# Fitting a minibinder to a liverwort retrotransposon domain

A lone tyrosine is the only aromatic residue in this binding site. It belongs to a largely greasy surface, flanked by an acidic stretch of helix and by loops bearing a lysine and an arginine. The target is a Retrotransposon Copia-like N-terminal domain-containing protein from Marchantia polymorpha, possibly just one domain of it.

Target sequence: MGLAKMEIERFNGKGDFALWRQRMKAILVQMKISKTIDPEAKHAESITAEDKAEMNELAYSTIGLYLGDKVLREVANEKTAIGVWAKL

Starting minibinder, 92 residues: DKEVKKLISQLFKMAVKMAKFADEEDVDNIIDLIVAAMIENAPSSAKEKLKKTKDYINRVVKKYLKALVRARKAGASDAEIDKLAAELAAAN

Backbone model:
Amino acid sequence: MGLAKMEIERFNGKGDFALWRQRMKAILVQMKISKTIDPEAKHAESITAEDKAEMNELAYSTIGLYLGDKVLREVANEKTAIGVWAKL
Amino acid sequence: DKEVKKLISQLFKMAVKMAKFADEEDVDNIIDLIVAAMIENAPSSAKEKLKKTKDYINRVVKKYLKALVRARKAGASDAEIDKLAAELAAAN
Repeated sequence: MGLAKMEIERFNGKGDFALWRQRMKAILVQMKISKTIDPEAKHAESITAEDKAEMNELAYSTIGLYLGDKVLREVANEKTAIGVWAKL
Repeated sequence: DKEVKKLISQLFKMAVKMAKFADEEDVDNIIDLIVAAMIENAPSSAKEKLKKTKDYINRVVKKYLKALVRARKAGASDAEIDKLAAELAAAN
């Protein structure tokens, strides 16, 4: 099933978190940055520390687009995509 | 329009980062999703205008990201991408 018609509502702390989580991960996979939220991920040996940092920054900001204001405040102190993802 | 230009500028900044990782074949869907999300996060006073111009915003940002992705696939360095990104942004 493609993502072309997917609508993702912002997560406000209510509703089906598991479905939201699946949809959010699918976006990150399509963007090729899903490793940022996977603690078991292994990056290619050629990826630089700078590339990893930019990948994380992109994932962090993208996840934030799909969080409601209340949830954003609750994760405001998390500095990494995996930190936000784990705290949710 | 000021709000439209502001959103496109924000999307261009995201696109420079996306270009490092994305494949050209996925650009249309990624941009459709990101633009929709950013419009929904915009101040209420701006949302209607941004929604009316969504197709224009999508077209501009998709063209921008595709150009950057193509350049990266062709071997452009980070500095060369930053220069191309600035040139394309100035054209809009």

All structures and binding outcomes here come from computer prediction, and none from an assay.

The binder's first helix lays Met18 against target Met31 and Leu58, and Phe21 against target Ile33, Glu54 and Met55. Its second helix runs from target Gln30 past Leu65 and Tyr66 to Arg10. Each candidate is built from, and compared with, the best design so far: the incumbent. Residues belong to the binder unless marked as the target's.

## Candidate 1

Ala22→Met/Asp26→Ser/Asp78→Arg is flagged for a predicted affinity gain. In the fourth helix, Asp78 sits near the like-charged target Glu50, whereas arginine forms a salt bridge to target Asp51. In the loop after the first helix, Met22 settles against target Met31, which alanine only grazes. Ser26 gives up a salt bridge to target Lys32, and Lys20 loses its own to target Asp51.

Reduced repulsion and fuller packing plausibly outweigh those losses. All three replacements enter the incumbent.

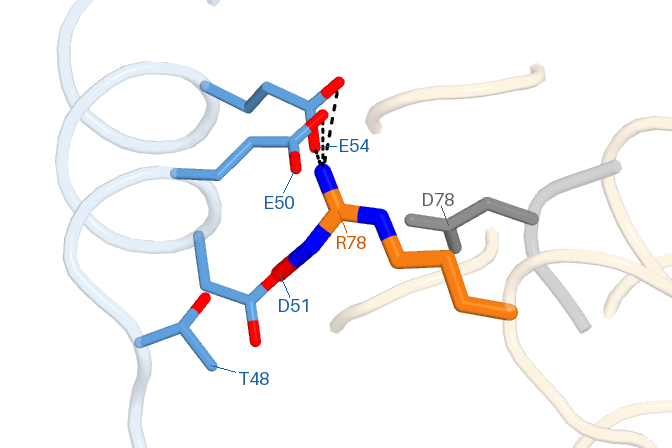
Asp78→Arg beside target Glu50, Asp51 and Glu54, with the old side chain gray, the new one orange and target residues blue. The close-ups each come from a single predicted structure, whose polar contacts are dashed; the discussion ignores those that don't recur across predictions.

## Candidate 2

With Leu33→Phe/Arg78→Lys, predicted binding is diminished. On the second helix, Phe33 keeps leucine's contact with target Ile27 and its backbone hydrogen bond to target Tyr66, while adding packing against target Ile8 and Tyr66. Lys78 stays positive but loses the bridge to target Asp51, which Lys20 picks up. Either the bulky ring or the loss of arginine's reach could be responsible. The incumbent stays.

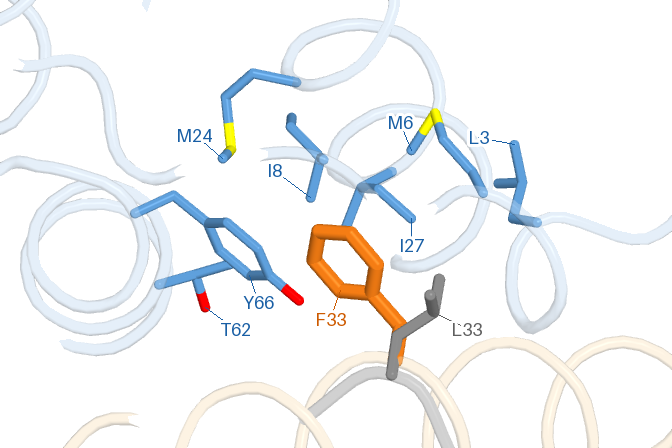
Leu33→Phe among target Ile8, Ile27 and Tyr66.

## Candidate 3

Gln10→Lys/Met22→Ile/Asn29→Ser is expected to leave the complex about as stable as before. Position 10 has no lasting target contact either way. The branched Ile22 only skims target Met31, while Ser29 improves on asparagine's glancing contacts, resting against target Ala4 and hydrogen bonding to target Gln30. A small loss and a small gain may cancel, and nothing is carried forward.

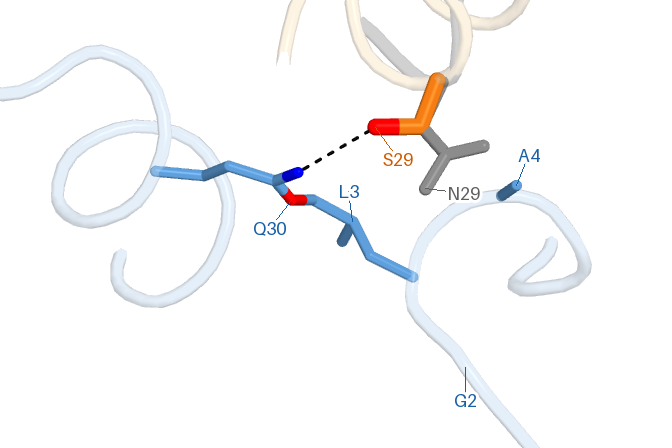
Asn29→Ser near target Leu3, Ala4 and Gln30.

## Candidate 4

Asn29→Leu/Leu33→Ile draws a flag for a large predicted affinity loss. Leu29 fits against target Leu3, Ala4 and Gln30, and Ile33 adds target Leu3 to leucine's partners. These fuller contacts do not explain the result. Isoleucine branches close to the backbone and may suit the helix less well, but that is conjecture. Both are discarded.

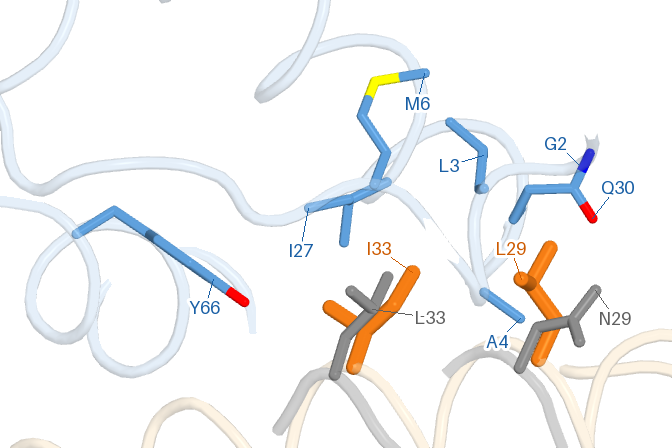
Leu33→Ile and Asn29→Leu with target Leu3, Ala4, Ile27 and Gln30.

## Candidate 5

Modelled binding is essentially unaffected by Lys20→Arg/Ala36→Pro/Arg78→His. Lys20 bridges to target Glu54; Arg20 still lies against that residue but pairs with target Glu50 and Asp51. His78 trades arginine's salt bridge to target Asp51 for a hydrogen bond, and Lys17 gains bridges to target Glu54 and Glu57. The acidic stretch seems to accept several arrangements of partners. Position 36 stays off the interface, and the incumbent holds.

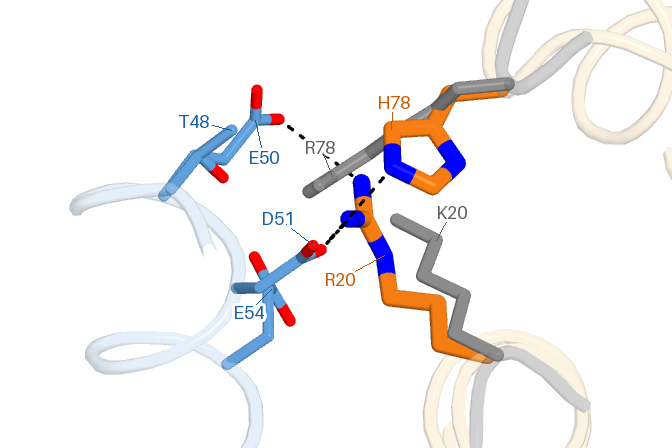
Lys20→Arg and Arg78→His facing target Glu50, Asp51 and Glu54.

## Candidate 6

Asn29→His/Met38→Ile should, by prediction, leave the complex much as it is. His29 brushes target Met6 and Gln30, engaging as lightly as asparagine does. Late in the second helix, Ile38 takes over methionine's contact with target Leu65, suggesting that either greasy side chain can serve there. Neither is kept.

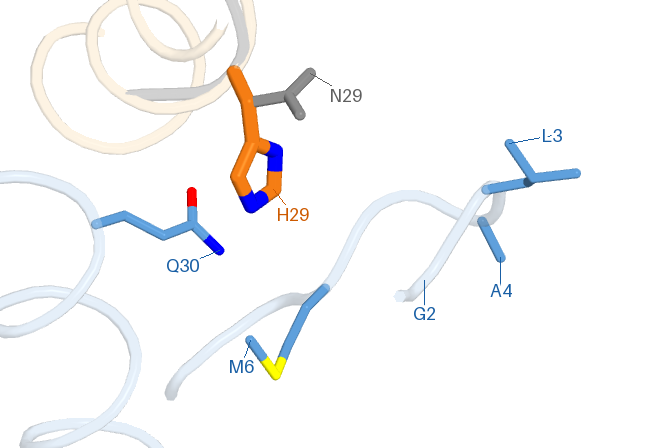
Asn29→His near target Ala4, Met6 and Gln30.

## Candidate 7

The forecast for Phe21→Val/Asp23→Gln/Ser26→Gln is a steep affinity loss. The model cannot place this binder reliably, so only the old contacts offer clues. Phe21 spans target Ile33, Asp51, Glu54 and Met55, a space valine is probably too small to fill. Neutral Gln23 cannot reproduce the salt bridge to target Lys32, and Gln26 adds bulk where serine just meets target Gln30. The set is dropped.

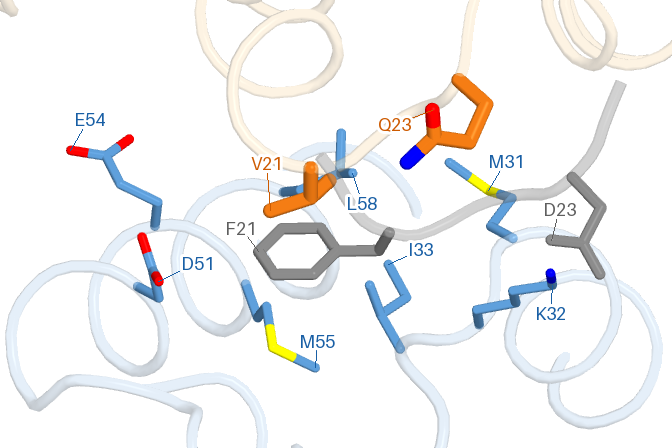
Phe21→Val and Asp23→Gln with target Lys32, Ile33, Glu54 and Met55.

## Candidate 8

Under Met22→Glu/Asn41→Val, computed binding falls sharply, and no dependable binding arrangement emerges. Glutamate puts a charge where Met22 meets the nonpolar target Met31. At the end of the second helix, valine's side chain cannot make Asn41's hydrogen bonds to target Arg10 and the backbone of target Leu65. Both are plausible costs, and the incumbent remains.

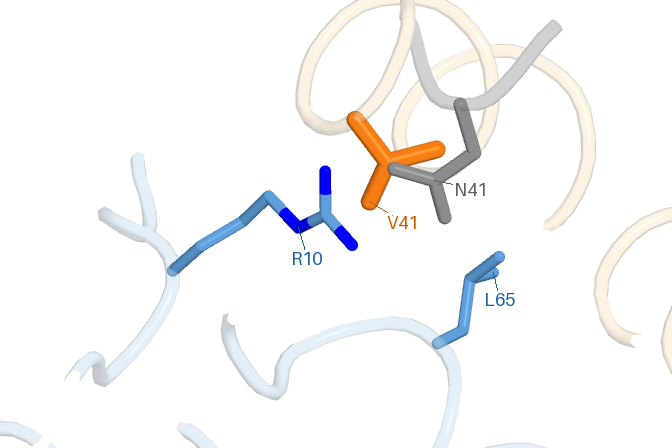
Asn41→Val beside target Arg10 and Leu65.

## Candidate 9

Ser26→Ala/Ile30→Tyr/Ile34→Phe is expected to weaken the complex greatly. Ile30 nestles among target Ile27, Gln30 and Met31, and Ile34 lies against target Leu65. Two aromatic rings may overcrowd this central strip, while Ala26 alters only a light contact with target Gln30. The binder's placement is too uncertain to confirm any clash, and none of the three survives.

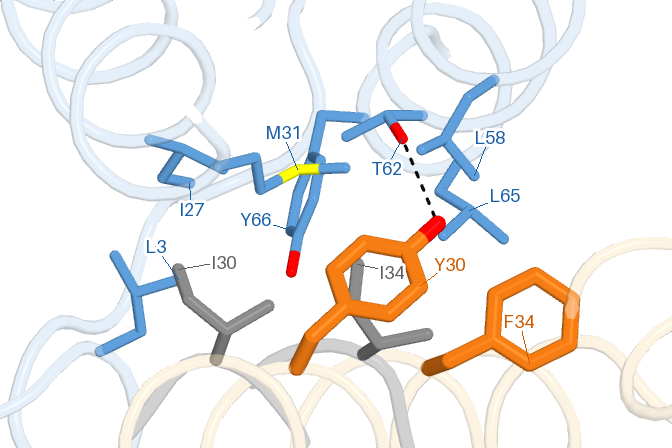
Ile30→Tyr and Ile34→Phe among target Ile27, Met31, Leu65 and Tyr66.

## Candidate 10

Ile34→Leu/Arg78→Asn carries a flag for a predicted affinity loss. Leucine matches isoleucine in size, yet only grazes target Thr62, Leu65 and Tyr66, and nearby Met38 loses its hold on target Leu65 too. Short, neutral Asn78 makes no lasting target contact. New bridges from Lys17 and Lys20 to target Glu57 and Asp51 apparently fail to compensate. The incumbent stands.

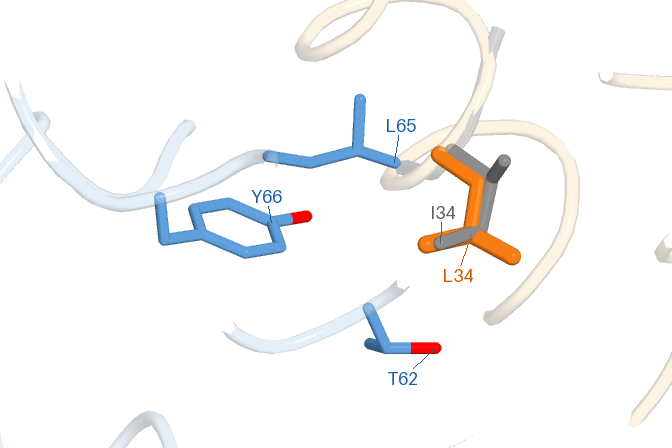
Ile34→Leu next to target Thr62, Leu65 and Tyr66.

## Candidate 11

Predicted binding is severely diminished by Lys17→Glu/Ile30→Leu, and the model finds no convincing placement. On the first helix, Lys17 lies along target Glu57 and Leu58, so glutamate would bring a negative charge to an acidic surface. Leu30 shifts the branch point of a side chain fitted among target Ile27, Gln30 and Met31. Repulsion, poorer shape or both could be at work. Neither replacement is retained.

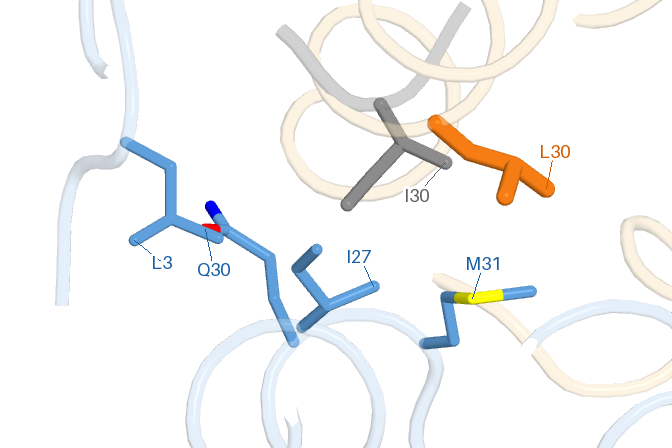
Ile30→Leu near target Ile27, Gln30 and Met31, with the variant laid onto the earlier design's pose.

## Candidate 12

Expect a much weaker modelled complex from Lys17→Gly/Leu33→Phe. The Phe33 ring again adds contacts with target Ile8 and Tyr66. Glycine abandons lysine's contact with target Glu57, hardly reaches target Leu58 and may loosen the helix. The drop exceeds that of candidate 2, which also has Phe33, hinting that position 17 needs a side chain. The incumbent is unchanged.

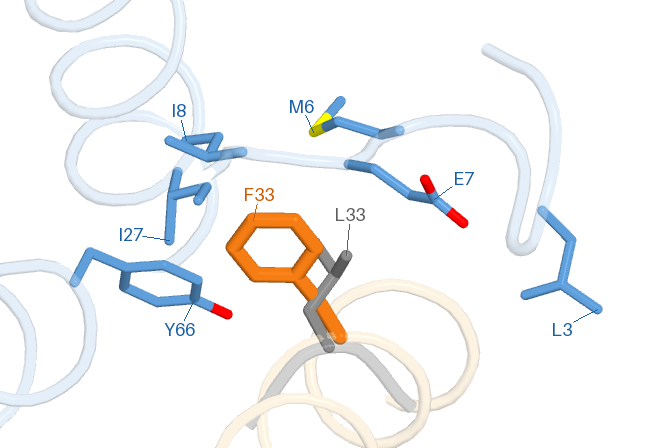
Leu33→Phe with target Leu3, Ile8, Ile27 and Tyr66.

## Candidate 13

Lys20→Ile/Leu33→Asn/Asn41→Arg registers as roughly neutral for predicted affinity. Ile20 still touches target Glu54, but the salt bridge passes to Lys17. Asn33 loses the packing against target Ile27 and keeps the backbone bond to target Tyr66.

Arg41 comes close to the like-charged target Arg10, yet hydrogen bonds to the backbone of target Leu65 and Leu67 and bridges to target Asp69. Those gains may offset the losses. The set is not adopted.

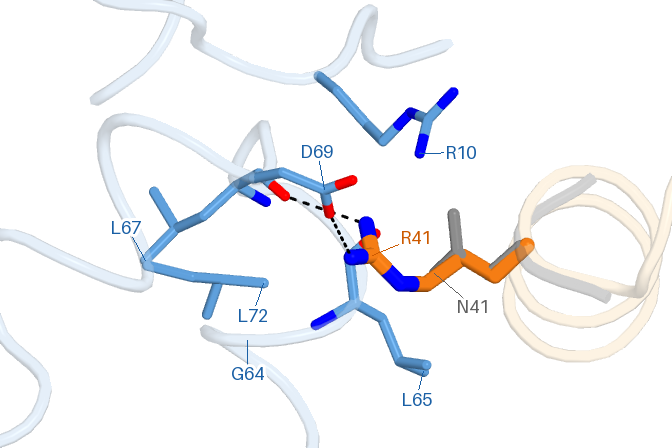
Asn41→Arg among target Arg10, Leu65, Leu67 and Asp69.

## Candidate 14

Computed binding is enhanced by Lys17→Leu/Lys20→Arg. Leu17 keeps lysine's contacts with target Glu57 and Leu58 and adds target Glu54. Arg20 preserves the salt bridge to target Glu54, though it lies less snugly against it.

Glutamates have nonpolar stems, and leucine may cover these and the neighboring target leucine better than lysine does. Neither replacement is tested alone, so the credit stays shared. The pair joins the incumbent.

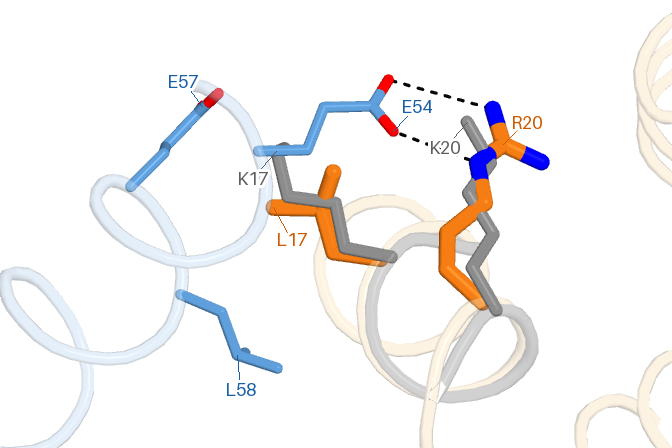
Lys17→Leu and Lys20→Arg against target Glu54, Glu57 and Leu58.

## Candidate 15

Asp23→Pro/Ser44→Glu is expected to make little difference to the complex. In the loop, proline exchanges the salt bridge to target Lys32 for packing against it, and Ser26 gains a hydrogen bond to the backbone of target Gln30. Position 44, in the third helix, remains clear of the target. The bridge therefore looks replaceable, but the incumbent keeps Asp23 and Ser44.

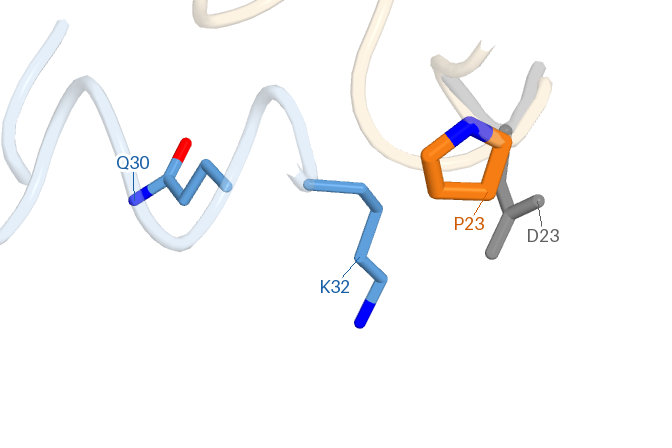
Asp23→Pro beside target Gln30 and Lys32.

## Candidate 16

The flag on Asp23→Trp/Ile30→Thr/Asn41→Val is a predicted affinity loss. Trp23 leans on target Lys32 in place of the salt bridge. Smaller, polar Thr30 hydrogen bonds to target Gln30 and still meets target Met31, but loses target Ile27. Val41 touches target Arg10 without asparagine's hydrogen bonds. Since candidate 15 tolerates losing the bridge, positions 30 and 41 are the likelier causes. All three are set aside.

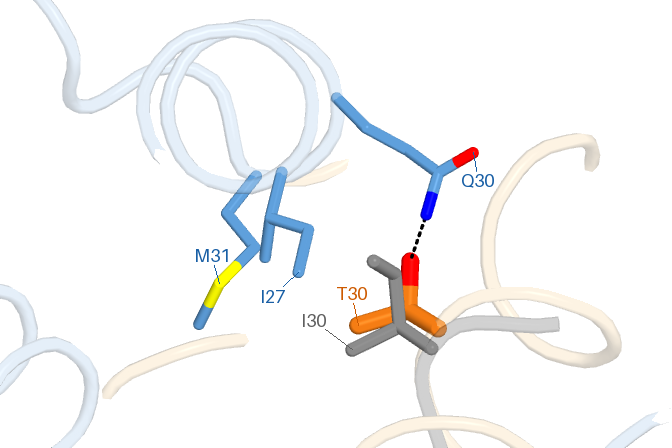
Ile30→Thr with target Ile27, Gln30 and Met31.

## Candidate 17

Lys6→Asp/Glu40→Asp leaves modelled binding about level. Neither original residue has a lasting target contact, and Asp6 gains none. Asp40 forms a salt bridge to target Arg10, but Lys47 now also sits near that arginine, and their repulsion may cancel the benefit. The incumbent carries on.

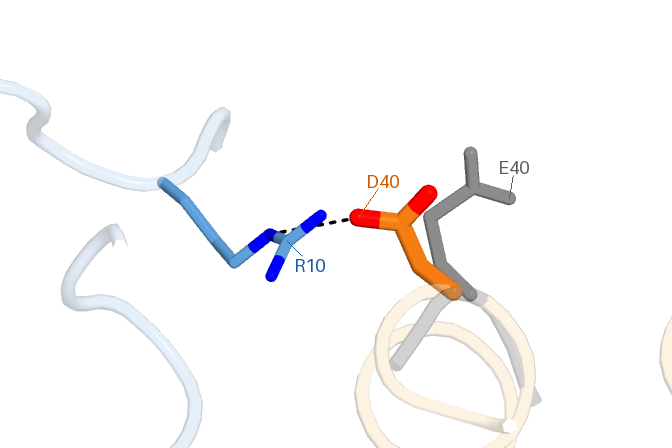
Glu40→Asp beside target Arg10.

## Candidate 18

Phe21→Tyr/Asn29→Glu/Asn41→Tyr is predicted to weaken the complex substantially. Tyr21 adds just a hydroxyl, yet keeps only target Met55 of phenylalanine's partners. Tyr41 loses asparagine's hydrogen bonds and merely brushes target Arg10 and Leu72. Glu29 stays against target Ala4 and adds hydrogen bonds to target Gln30 and the backbone of target Leu3, apparently too little to compensate. None is carried forward.

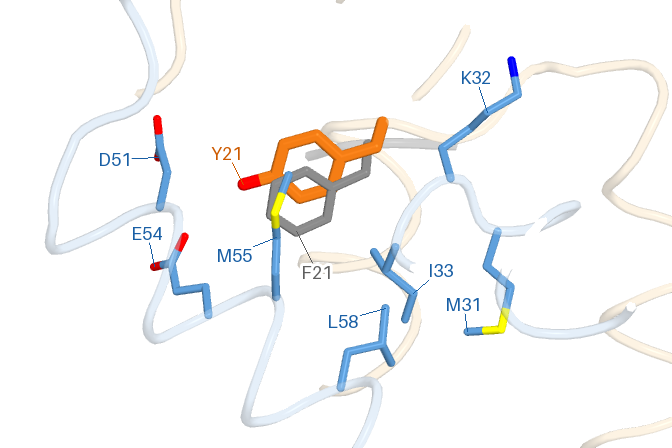
Phe21→Tyr among target Ile33, Asp51, Glu54 and Met55.

## What this target wants

The best design overall is candidate 14, which differs from the start by Lys17→Leu/Lys20→Arg/Ala22→Met/Asp26→Ser/Asp78→Arg. It has a confidently modelled interface and is predicted to bind better than the starting design.

Final sequence: DKEVKKLISQLFKMAVLMARFMDEESVDNIIDLIVAAMIENAPSSAKEKLKKTKDYINRVVKKYLKALVRARKAGASRAEIDKLAAELAAAN

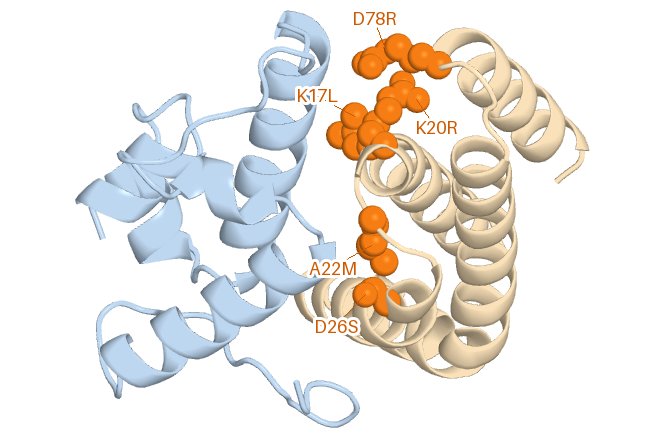
The whole final complex, with the target pale blue, the binder pale orange and side chains that differ from the start as orange spheres.

Because replacements come in groups, the preferences at single positions are inferences. The predictions favor a closely fitted nonpolar center: Leu17 and Met18 over target Leu58, Phe21 by target Ile33 and Met55, and Met22 and Ile30 against target Met31. Along the second helix, Leu33 meets target Ile27, Ala37 meets target Tyr66, and Ile34 and Met38 cover target Leu65.

Around that center, they favor positive partners for the acidic stretch. In the final model, Arg20 bridges to target Glu54, and Arg78 to target Glu50, Asp51 and Glu54. Position 41 does best with a side chain that can hydrogen bond to the backbone of target Leu65, as asparagine and arginine do. Positions 23, 29 and 38 allow some variation.

The predictions argue against acid at positions 17, 22 and 78, glycine at 17, valine or tyrosine at 21 and 41, and aromatic rings at 30, 33 and 34. Even swaps between leucine and isoleucine at those last three positions appear only in candidates with weaker predicted binding, so shape seems to matter as much as greasiness.